The starting design is a nanobody that sits against a mostly helical surface of its target, the UPF0122 protein FZ040_00815 from Selenomonadaceae. Every structure here is a computer model, and every effect on binding is predicted from those models, not measured.

Target: MMEQLLYLSALFDLYGALLTEKQQECLRMHLFEDFSLSEIGEELGISRQAVYDNIHRSEKAMEAYEEKLGLVRRYQAERQELAEIYESIEGLKTSENASEVEAVLNRLNPILGRSQEVSI

Starting design: EVQLVESGGRLVRTGGSLRLSCAASGRTFFIFFMGWFRQAPGKEREVVAAINSDSGSTWHADFVKGRFTISRDNAKNTVYLQMNSLKPEDTAVYYCAAVVSIPLYLFQYYWGQGTQVTVSS

The two are predicted to dock like this:
């Protein structure tokens, strides 16, 4: 969680529905639709400062949820576990099972963010 | 492909108690959390309480001030909302929701159809 925007996106993926409809709309435009704060303000009919305040309050609310519920932390732990499972499965590969092992690893790659880096 | 069924909503007097239930069925293994939301006439839906399906850690909205308690029975994939010291302001349709992690690490919200709670003075 080195970048604030990536962290905010993870919070929204897990906690977004706990926010009001207006908060969700502002965050969706900000995080996923590449809108500037001014553009969001124009779209929603509110000032740029009101957009900033909405996003800031939404971030604080989601951080408070994470403090109690720990869902981002659980998500990260599960990704780490899947990465370790991937390495264990890769270590089982032999000339006799390579096709089957590669099929399983190829299904895991998208989940771990490793898909599409393989040739072609 | 998670289905949520709420039950237990009814008319109760001010000061009374009520327990809501929400049973999850289908592919429930990857439920990350479940929660209770409510929507009163003319108001936005608001979160009431939530519970981490793995750790059992809970969160409650300030407006319930220790009057409501979320709990779970993982053997049945059922969550409860114990509602005590009910007030007319608690009158709303109560919804159960679940966040599910599905294959490829996508997250999806599933919602129940709601159960009506009415608190008379």
């Amino acid at each position: 969680m080195m970048e604030q925007l990536l962290y905010l996106s993870a919070l929204f993926d897990l906690y977004g529905a706990l926010l009001t409809e207006k908060q969700q709309e502002c965050l969706r435009m900000h995080l996923f639709e590449d809108f500037s704060l001014s553009e969001i303000g124009e779209e929603l009919g509110i000032s740029r400062q009101a957009v900033y305040d909405n996003i800031h309050r939404s971030e604080k609310a989601m951080e408070a949820y994470e403090e109690k519920l720990g869902l981002v932390r659980r998500y990260q732990a599960e990704r780490q576990e899947l990465a370790e499972i991937y390495e264990s499965i890769e270590g089982l590969k032999t000339s006799e099972n390579a096709s089957e092992v590669e099929a399983v690893l190829n299904r895991l790659n998208p989940i771990l963010g490793r898909s599409q880096e393989v040739s072609i | 492909e998670v289905q949520l069924v709420e039950s237990g909503g009814r008319l109760v007097r001010t000061g009374g108690s009520l327990r809501l239930s929400c049973a999850a069925s289908g592919r429930t293994f990857f439920i990350f959390f479940m929660g209770w939301f409510r929507q009163a006439p003319g108001k936005e839906r608001e979160v009431v309480a939530a519970i981490n399906s793995d750790s059992g850690s809970t969160w409650h909205a300030d407006f319930v001030k220790g009057r409501f308690t979320i709990s779970r029975d993982n053997a049945k994939n059922t969550v409860y909302l114990q509602m005590n010291s009910l007030k007319p302001e608690d009158t709303a349709v109560y919804y159960c929701a679940a966040v599910v992690s599905i294959p490829l690490y996508l997250f999806q919200y599933y919602w129940g159809q709601g159960t009506q709670v009415t608190v008379s003075s």

Residues are numbered sequentially along each chain, not by an antibody scheme. The binder's CDR1 lies against target Leu18, Leu71, Arg74 and Tyr75, and its CDR2 follows the target from Tyr65 to Arg74. CDR3 reaches from target Leu14 and Ala17 across to Leu82 and Ile111, while the binder's framework Phe37 and Val47 cover target Leu18.

Each mutant carries swaps in the binder and is compared with the reference, the best design so far.

CDR2's Asp54 rests against target Arg74. Is the effect of D54W on affinity positive, negative, or null?

Prediction: Negative. Trp54 still meets target Arg74, but binder Ser53 loses its hydrogen bond to that arginine. The bulky ring may disturb this polar corner. The starting design remains the reference.

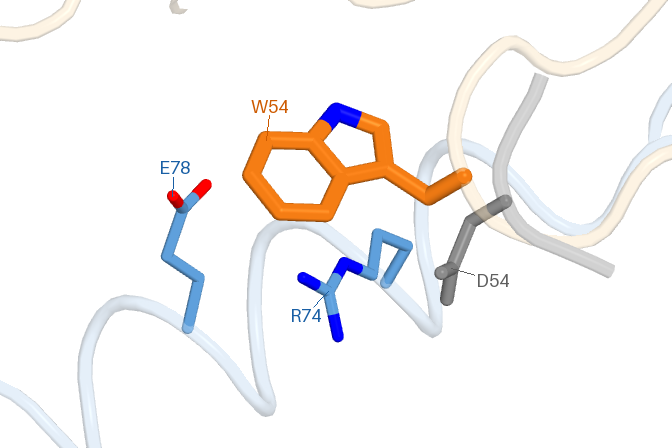
D54W beside target Arg74 and Glu78, with the old side chain gray, the new one orange and the target's residues blue. Throughout, dashed lines are the polar contacts of just the one model drawn; the text follows the consensus of the predictions, so the two can differ.

CDR1's Phe32 contacts target Arg74 and Tyr75, and its backbone hydrogen-bonds to the arginine. Would dropping F32W from the panel mean missing a better binder?

Prediction: Yes, modelled binding improves, and this mutant becomes the reference. Trp32 spreads across target Leu71, Arg74, Tyr75 and Glu78. Its broader ring probably covers enough surface to outweigh the loss of hydrogen bonds to target Arg74 from both its own backbone and binder Ser53.

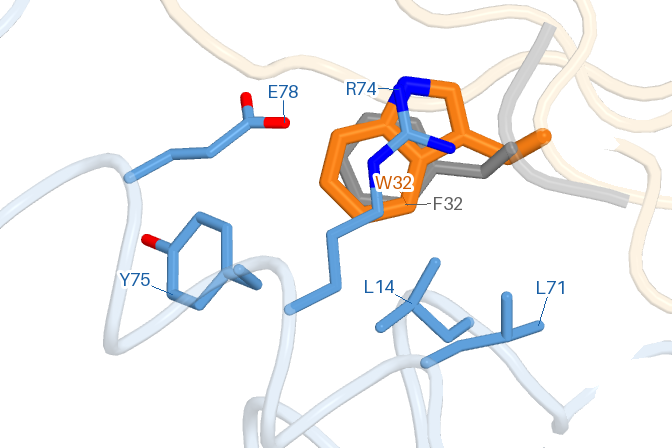
F32W among target Leu14, Leu71, Arg74, Tyr75 and Glu78.

CDR1's Phe33 lies against target Leu18 and Leu71, while CDR3's Leu106 has no lasting contact with the target. Does F33L with L106I sacrifice binding strength?

Prediction: No, computed strength improves, and both swaps join the reference. Leu33 keeps the old partners and adds target Leu69, while Ile106 remains uninvolved. Binder Glu44 loses a hydrogen bond to the backbone of target Glu21. Leucine may nest among the target's leucines better than a flat ring does, but neither swap is tested alone.

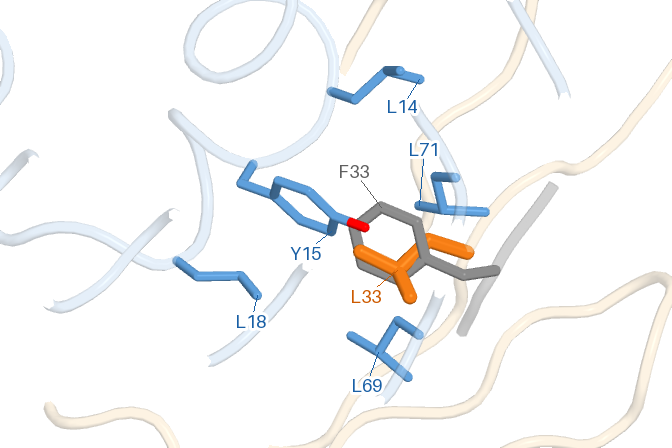
F33L among target Leu14, Tyr15, Leu18, Leu69 and Leu71.

CDR3's Tyr105 now touches target Tyr75, Arg79, Leu82 and Ile111 and hydrogen-bonds to target Glu78. Would Y105M be a gain or a loss for binding?

Prediction: Neither one, so the reference stands. Met105 retains only the contact with target Tyr75. The contacts do not explain why giving up so much costs so little.

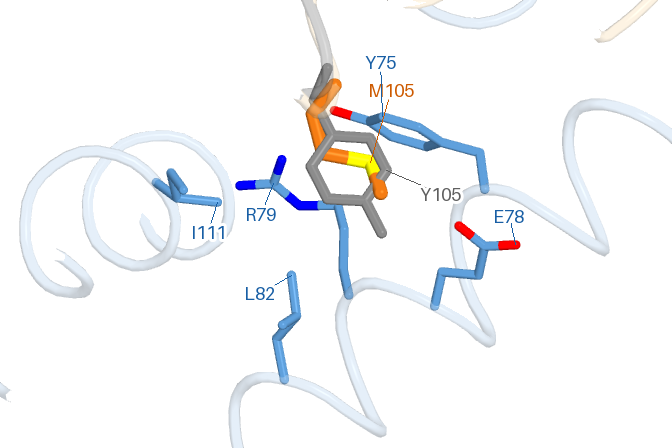
Y105M with target Tyr75, Glu78, Arg79, Leu82 and Ile111.

CDR2's Ala50 grazes target Leu69, and CDR3's Phe107 sits against target Leu14 and Tyr75. What do A50M and F107W together do to affinity?

Prediction: They leave it about the same and are not kept. Met50 reaches target Leu18 and Leu69, and Trp107 adds target Asp13. However, binder Leu33 parts from target Leu18, and binder Asn52 from target Leu71, so the larger side chains may simply trade one contact for another.

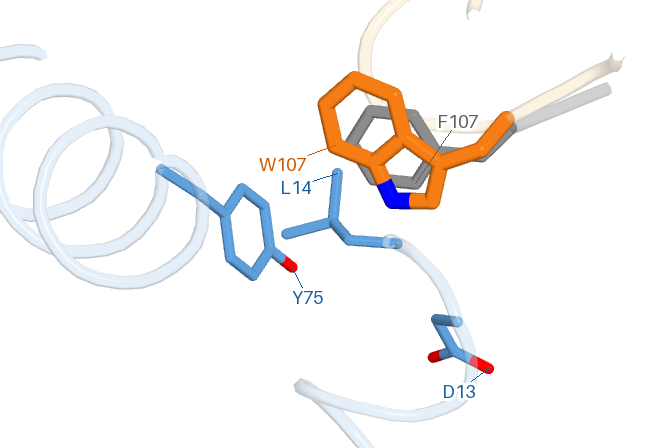
F107W beside target Asp13, Leu14 and Tyr75.

In the current reference, binder Asp54 leans on target Arg74. Is the effect of D54A on affinity positive, negative, or null?

Prediction: Essentially null, and Asp54 stays. Ala54 only brushes the arginine, which suggests that the acidic side chain contributes little despite the positive charge nearby.

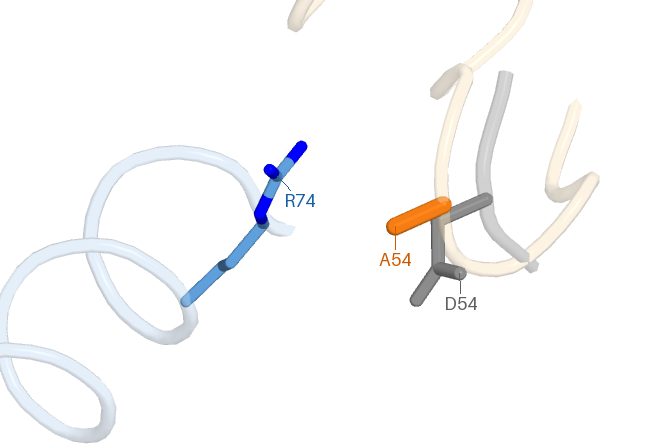
D54A next to target Arg74.

Binder Trp32 covers target Leu71, Arg74, Tyr75 and Glu78. CDR2's Asn52 touches target Leu71 and hydrogen-bonds to the backbone of target Leu69. Would passing over W32F with N52S mean missing a better binder?

Prediction: No, modelled binding declines, and the pair is discarded. Phe32 meets only target Leu14 and Leu71, and the shorter Ser52 loses the backbone bond. Binder Tyr105 also loses its bond to target Glu78, although binder Asp54 gains a salt bridge to target Arg74. Both smaller side chains plausibly loosen the fit, in line with the earlier preference for Trp32.

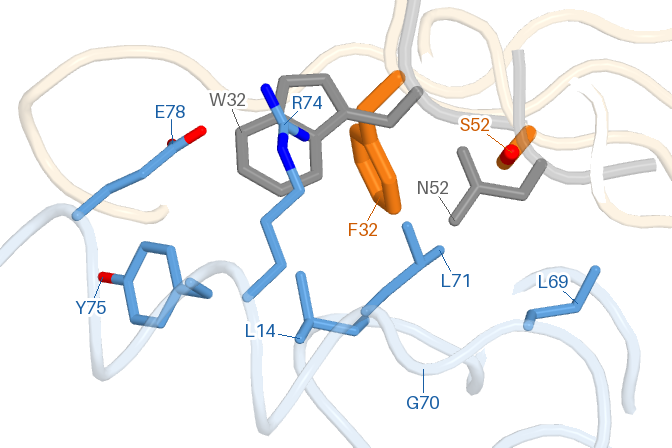
W32F and N52S with target Leu14, Leu69, Leu71, Arg74, Tyr75 and Glu78.

Binder Trp32 lies along the target helix from Leu71 to Glu78, and binder Phe107 bridges target Leu14 and Tyr75. Does W32G with F107E sacrifice binding strength?

Prediction: Yes, computed strength falls sharply, and the reference holds. Gly32, with no side chain, scarcely reaches target Leu71 and Arg74. Glu107 loses target Tyr75 and brings a negative charge close to target Asp13, while binder Tyr105 lets go of target Tyr75 and Glu78. Lost aromatic packing and charge repulsion probably both contribute, in unknown shares.

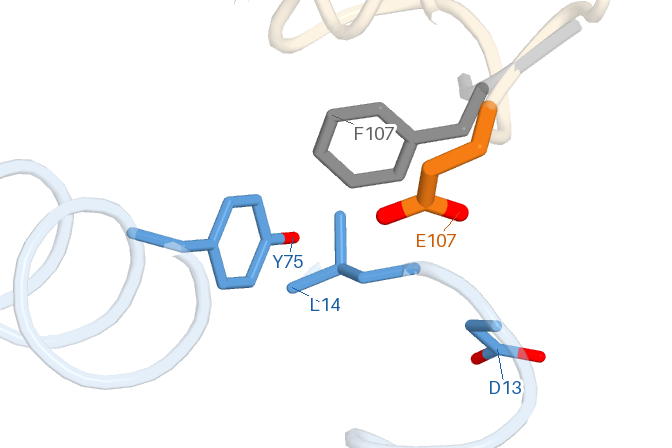
F107E beside target Asp13, Leu14 and Tyr75.

Binder Asn52 bonds to the backbone of target Leu69, and Trp59, also in CDR2, rests on target Tyr65, Lys68 and Leu69. Would N52Y with W59Y be a gain or a loss for binding?

Prediction: A large loss, so neither swap is kept. Tyr52 gives up the backbone bond, instead touching target Leu71 and hydrogen-bonding to target Arg74, which also gains a salt bridge from binder Asp54. Tyr59 keeps the same partners with a smaller ring. The new polar contacts apparently cannot make up for the lost backbone bond, the reduced ring surface, or both.

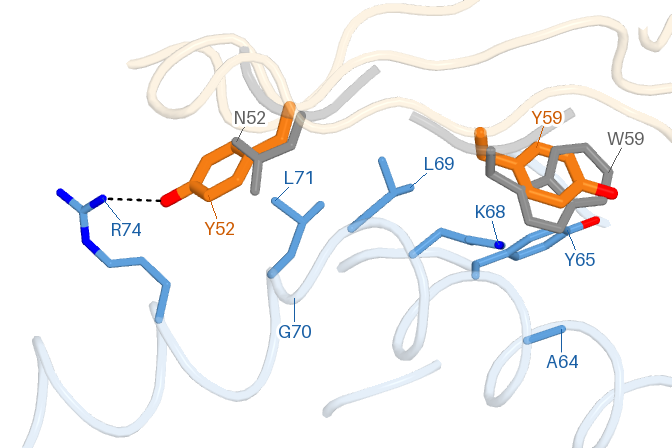
N52Y and W59Y with target Tyr65, Lys68, Leu69, Leu71 and Arg74.

CDR3's Leu104 makes only glancing contact with target Ile111. What does L104D do to affinity?

Prediction: It leaves it roughly unchanged, and Leu104 stays. Asp104 has the same faint contact. This position probably lies at the rim of the interface, where a charge can remain in water.

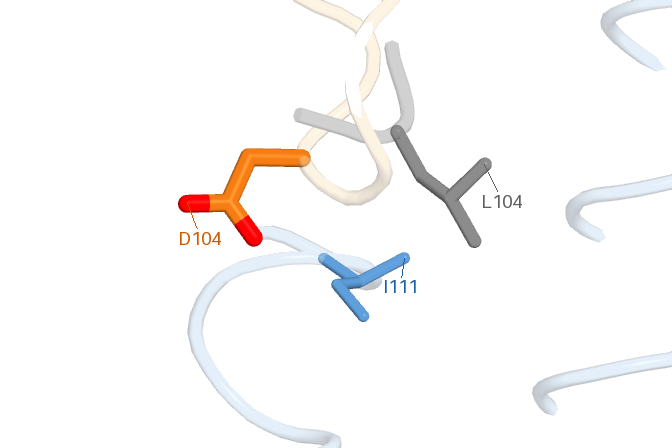
L104D near target Ile111.

CDR2's Ile51 skims target Leu69, while binder Asn52 bonds to that residue's backbone and touches target Leu71. Is the effect of I51F with N52L on affinity positive, negative, or null?

Prediction: Strongly negative, and the reference is retained. The mutant cannot be placed reliably on the target, so its contacts are unknown. Leucine's side chain cannot form asparagine's hydrogen bond, and phenylalanine might distort the loop, but both explanations are conjecture.

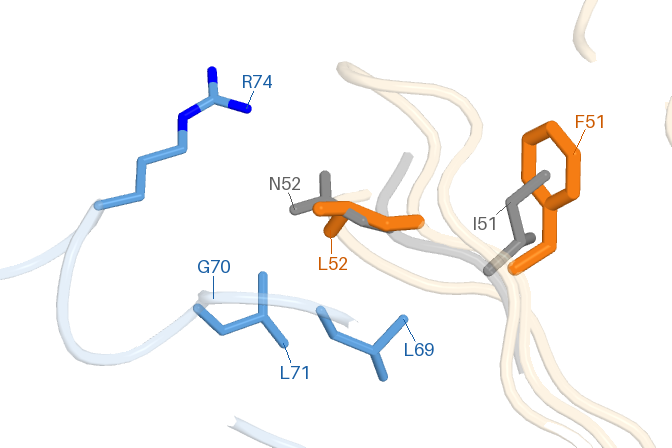
N52L and I51F with target Leu69, Gly70, Leu71 and Arg74.

Binder Ala50 only just reaches target Leu69. Would leaving A50V off the panel mean missing a better binder?

Prediction: No, it is expected to bind about the same, and Ala50 stays. Val50 makes contact with target Leu18 and Leu69, as methionine does. There seems to be room for a larger nonpolar side chain here, but little reward.

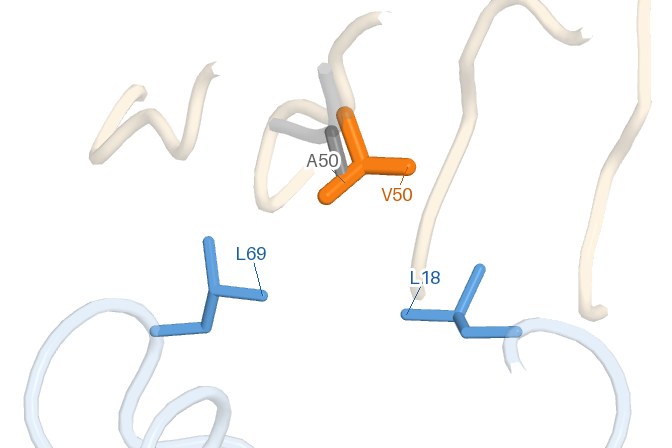
A50V beside target Leu18 and Leu69.

Binder Asp54 touches target Arg74 without forming a salt bridge. Does D54E sacrifice binding strength?

Prediction: No, computed strength is about the same, and the reference is unchanged. The longer Glu54 forms a salt bridge with target Arg74 but also approaches the negative charge of target Glu78. Attraction and repulsion may cancel.

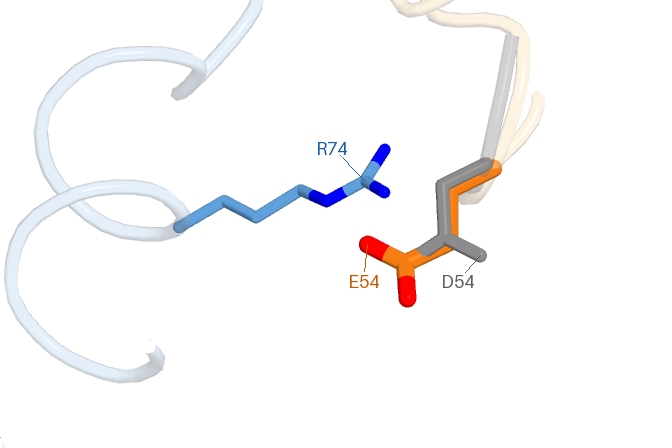
D54E next to target Arg74.

Binder Trp59 covers target Tyr65, Lys68 and Leu69, while binder Tyr105 engages target Tyr75, Glu78, Arg79, Leu82 and Ile111. Would W59Q with Y105N be a gain or a loss for binding?

Prediction: A loss, so the pair is set aside. Gln59 keeps the same neighbours, while Asn105 retains target Tyr75 and hydrogen-bonds to the backbone of target Ile111. These polar amides probably bury less nonpolar surface than the rings. The tolerance of Y105M casts some suspicion on W59Q, but asparagine is much more polar than methionine, so either swap could be responsible.

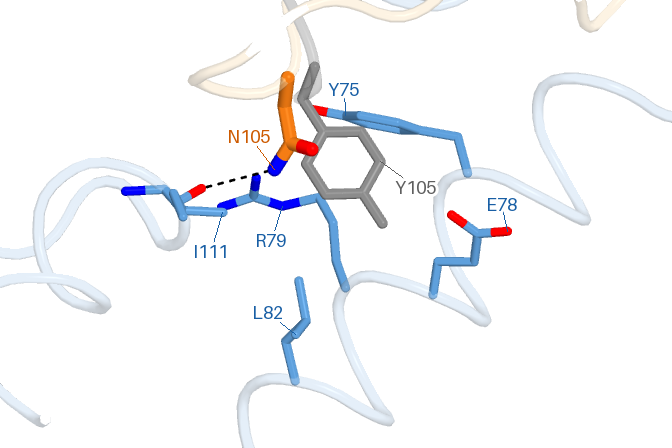
Y105N with target Tyr75, Glu78, Arg79, Leu82 and Ile111.

In the reference, CDR3's Tyr109 lies against target Ala17 and hydrogen-bonds to the backbone of target Asp13. What does Y109S do to affinity?

Prediction: It raises modelled affinity, and this mutant becomes the reference. Ser109 loses the hydrogen bond and hardly reaches target Ala17, so its contacts do not account for the gain. A smaller residue might let CDR3 settle more comfortably.

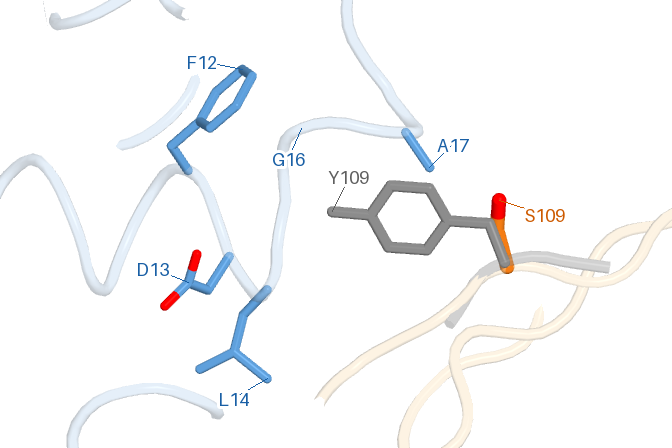
Y109S with target Phe12, Asp13, Leu14, Gly16 and Ala17.

The best design overall carries F32W, F33L, L106I and Y109S. It is predicted to bind far better than the starting design, and its interface is modelled with confidence.

Final design: EVQLVESGGRLVRTGGSLRLSCAASGRTFFIWLMGWFRQAPGKEREVVAAINSDSGSTWHADFVKGRFTISRDNAKNTVYLQMNSLKPEDTAVYYCAAVVSIPLYIFQSYWGQGTQVTVSS

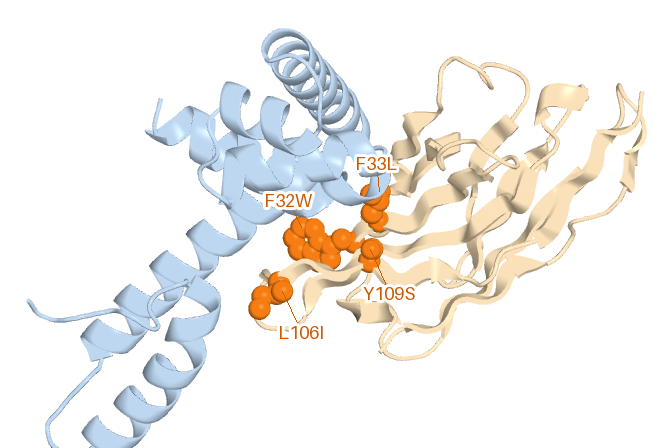
The final complex, with the target pale blue, the binder pale orange and the side chains that differ from the start shown as orange spheres.

The predictions favor a binder that covers the target's nonpolar surface around Leu14, Leu18, Leu69, Leu71 and Tyr75. On the binder, that means a broad tryptophan at position 32 and leucine at 33, although the latter is tested only alongside Ile106. Framework Phe37 and Val47 complete the cover but are never varied. Every mutant that replaces binder Asn52, which bonds to the target backbone, or Trp59 fares worse, so both are worth keeping, with the caveat that these swaps always come in pairs. An aromatic ring appears to suit binder position 107, tyrosine or methionine serves at 105, and serine is preferred to tyrosine at 109.

Binder positions 50, 54 and 104 accept some variation without predicted benefit. The models argue against tryptophan at 54 and, less directly, against shrinking residue 32 or placing an acid at 107 beside target Asp13. A new salt bridge to target Arg74 never accompanies an improvement, so well-fitted nonpolar packing looks more valuable here than added charge pairing.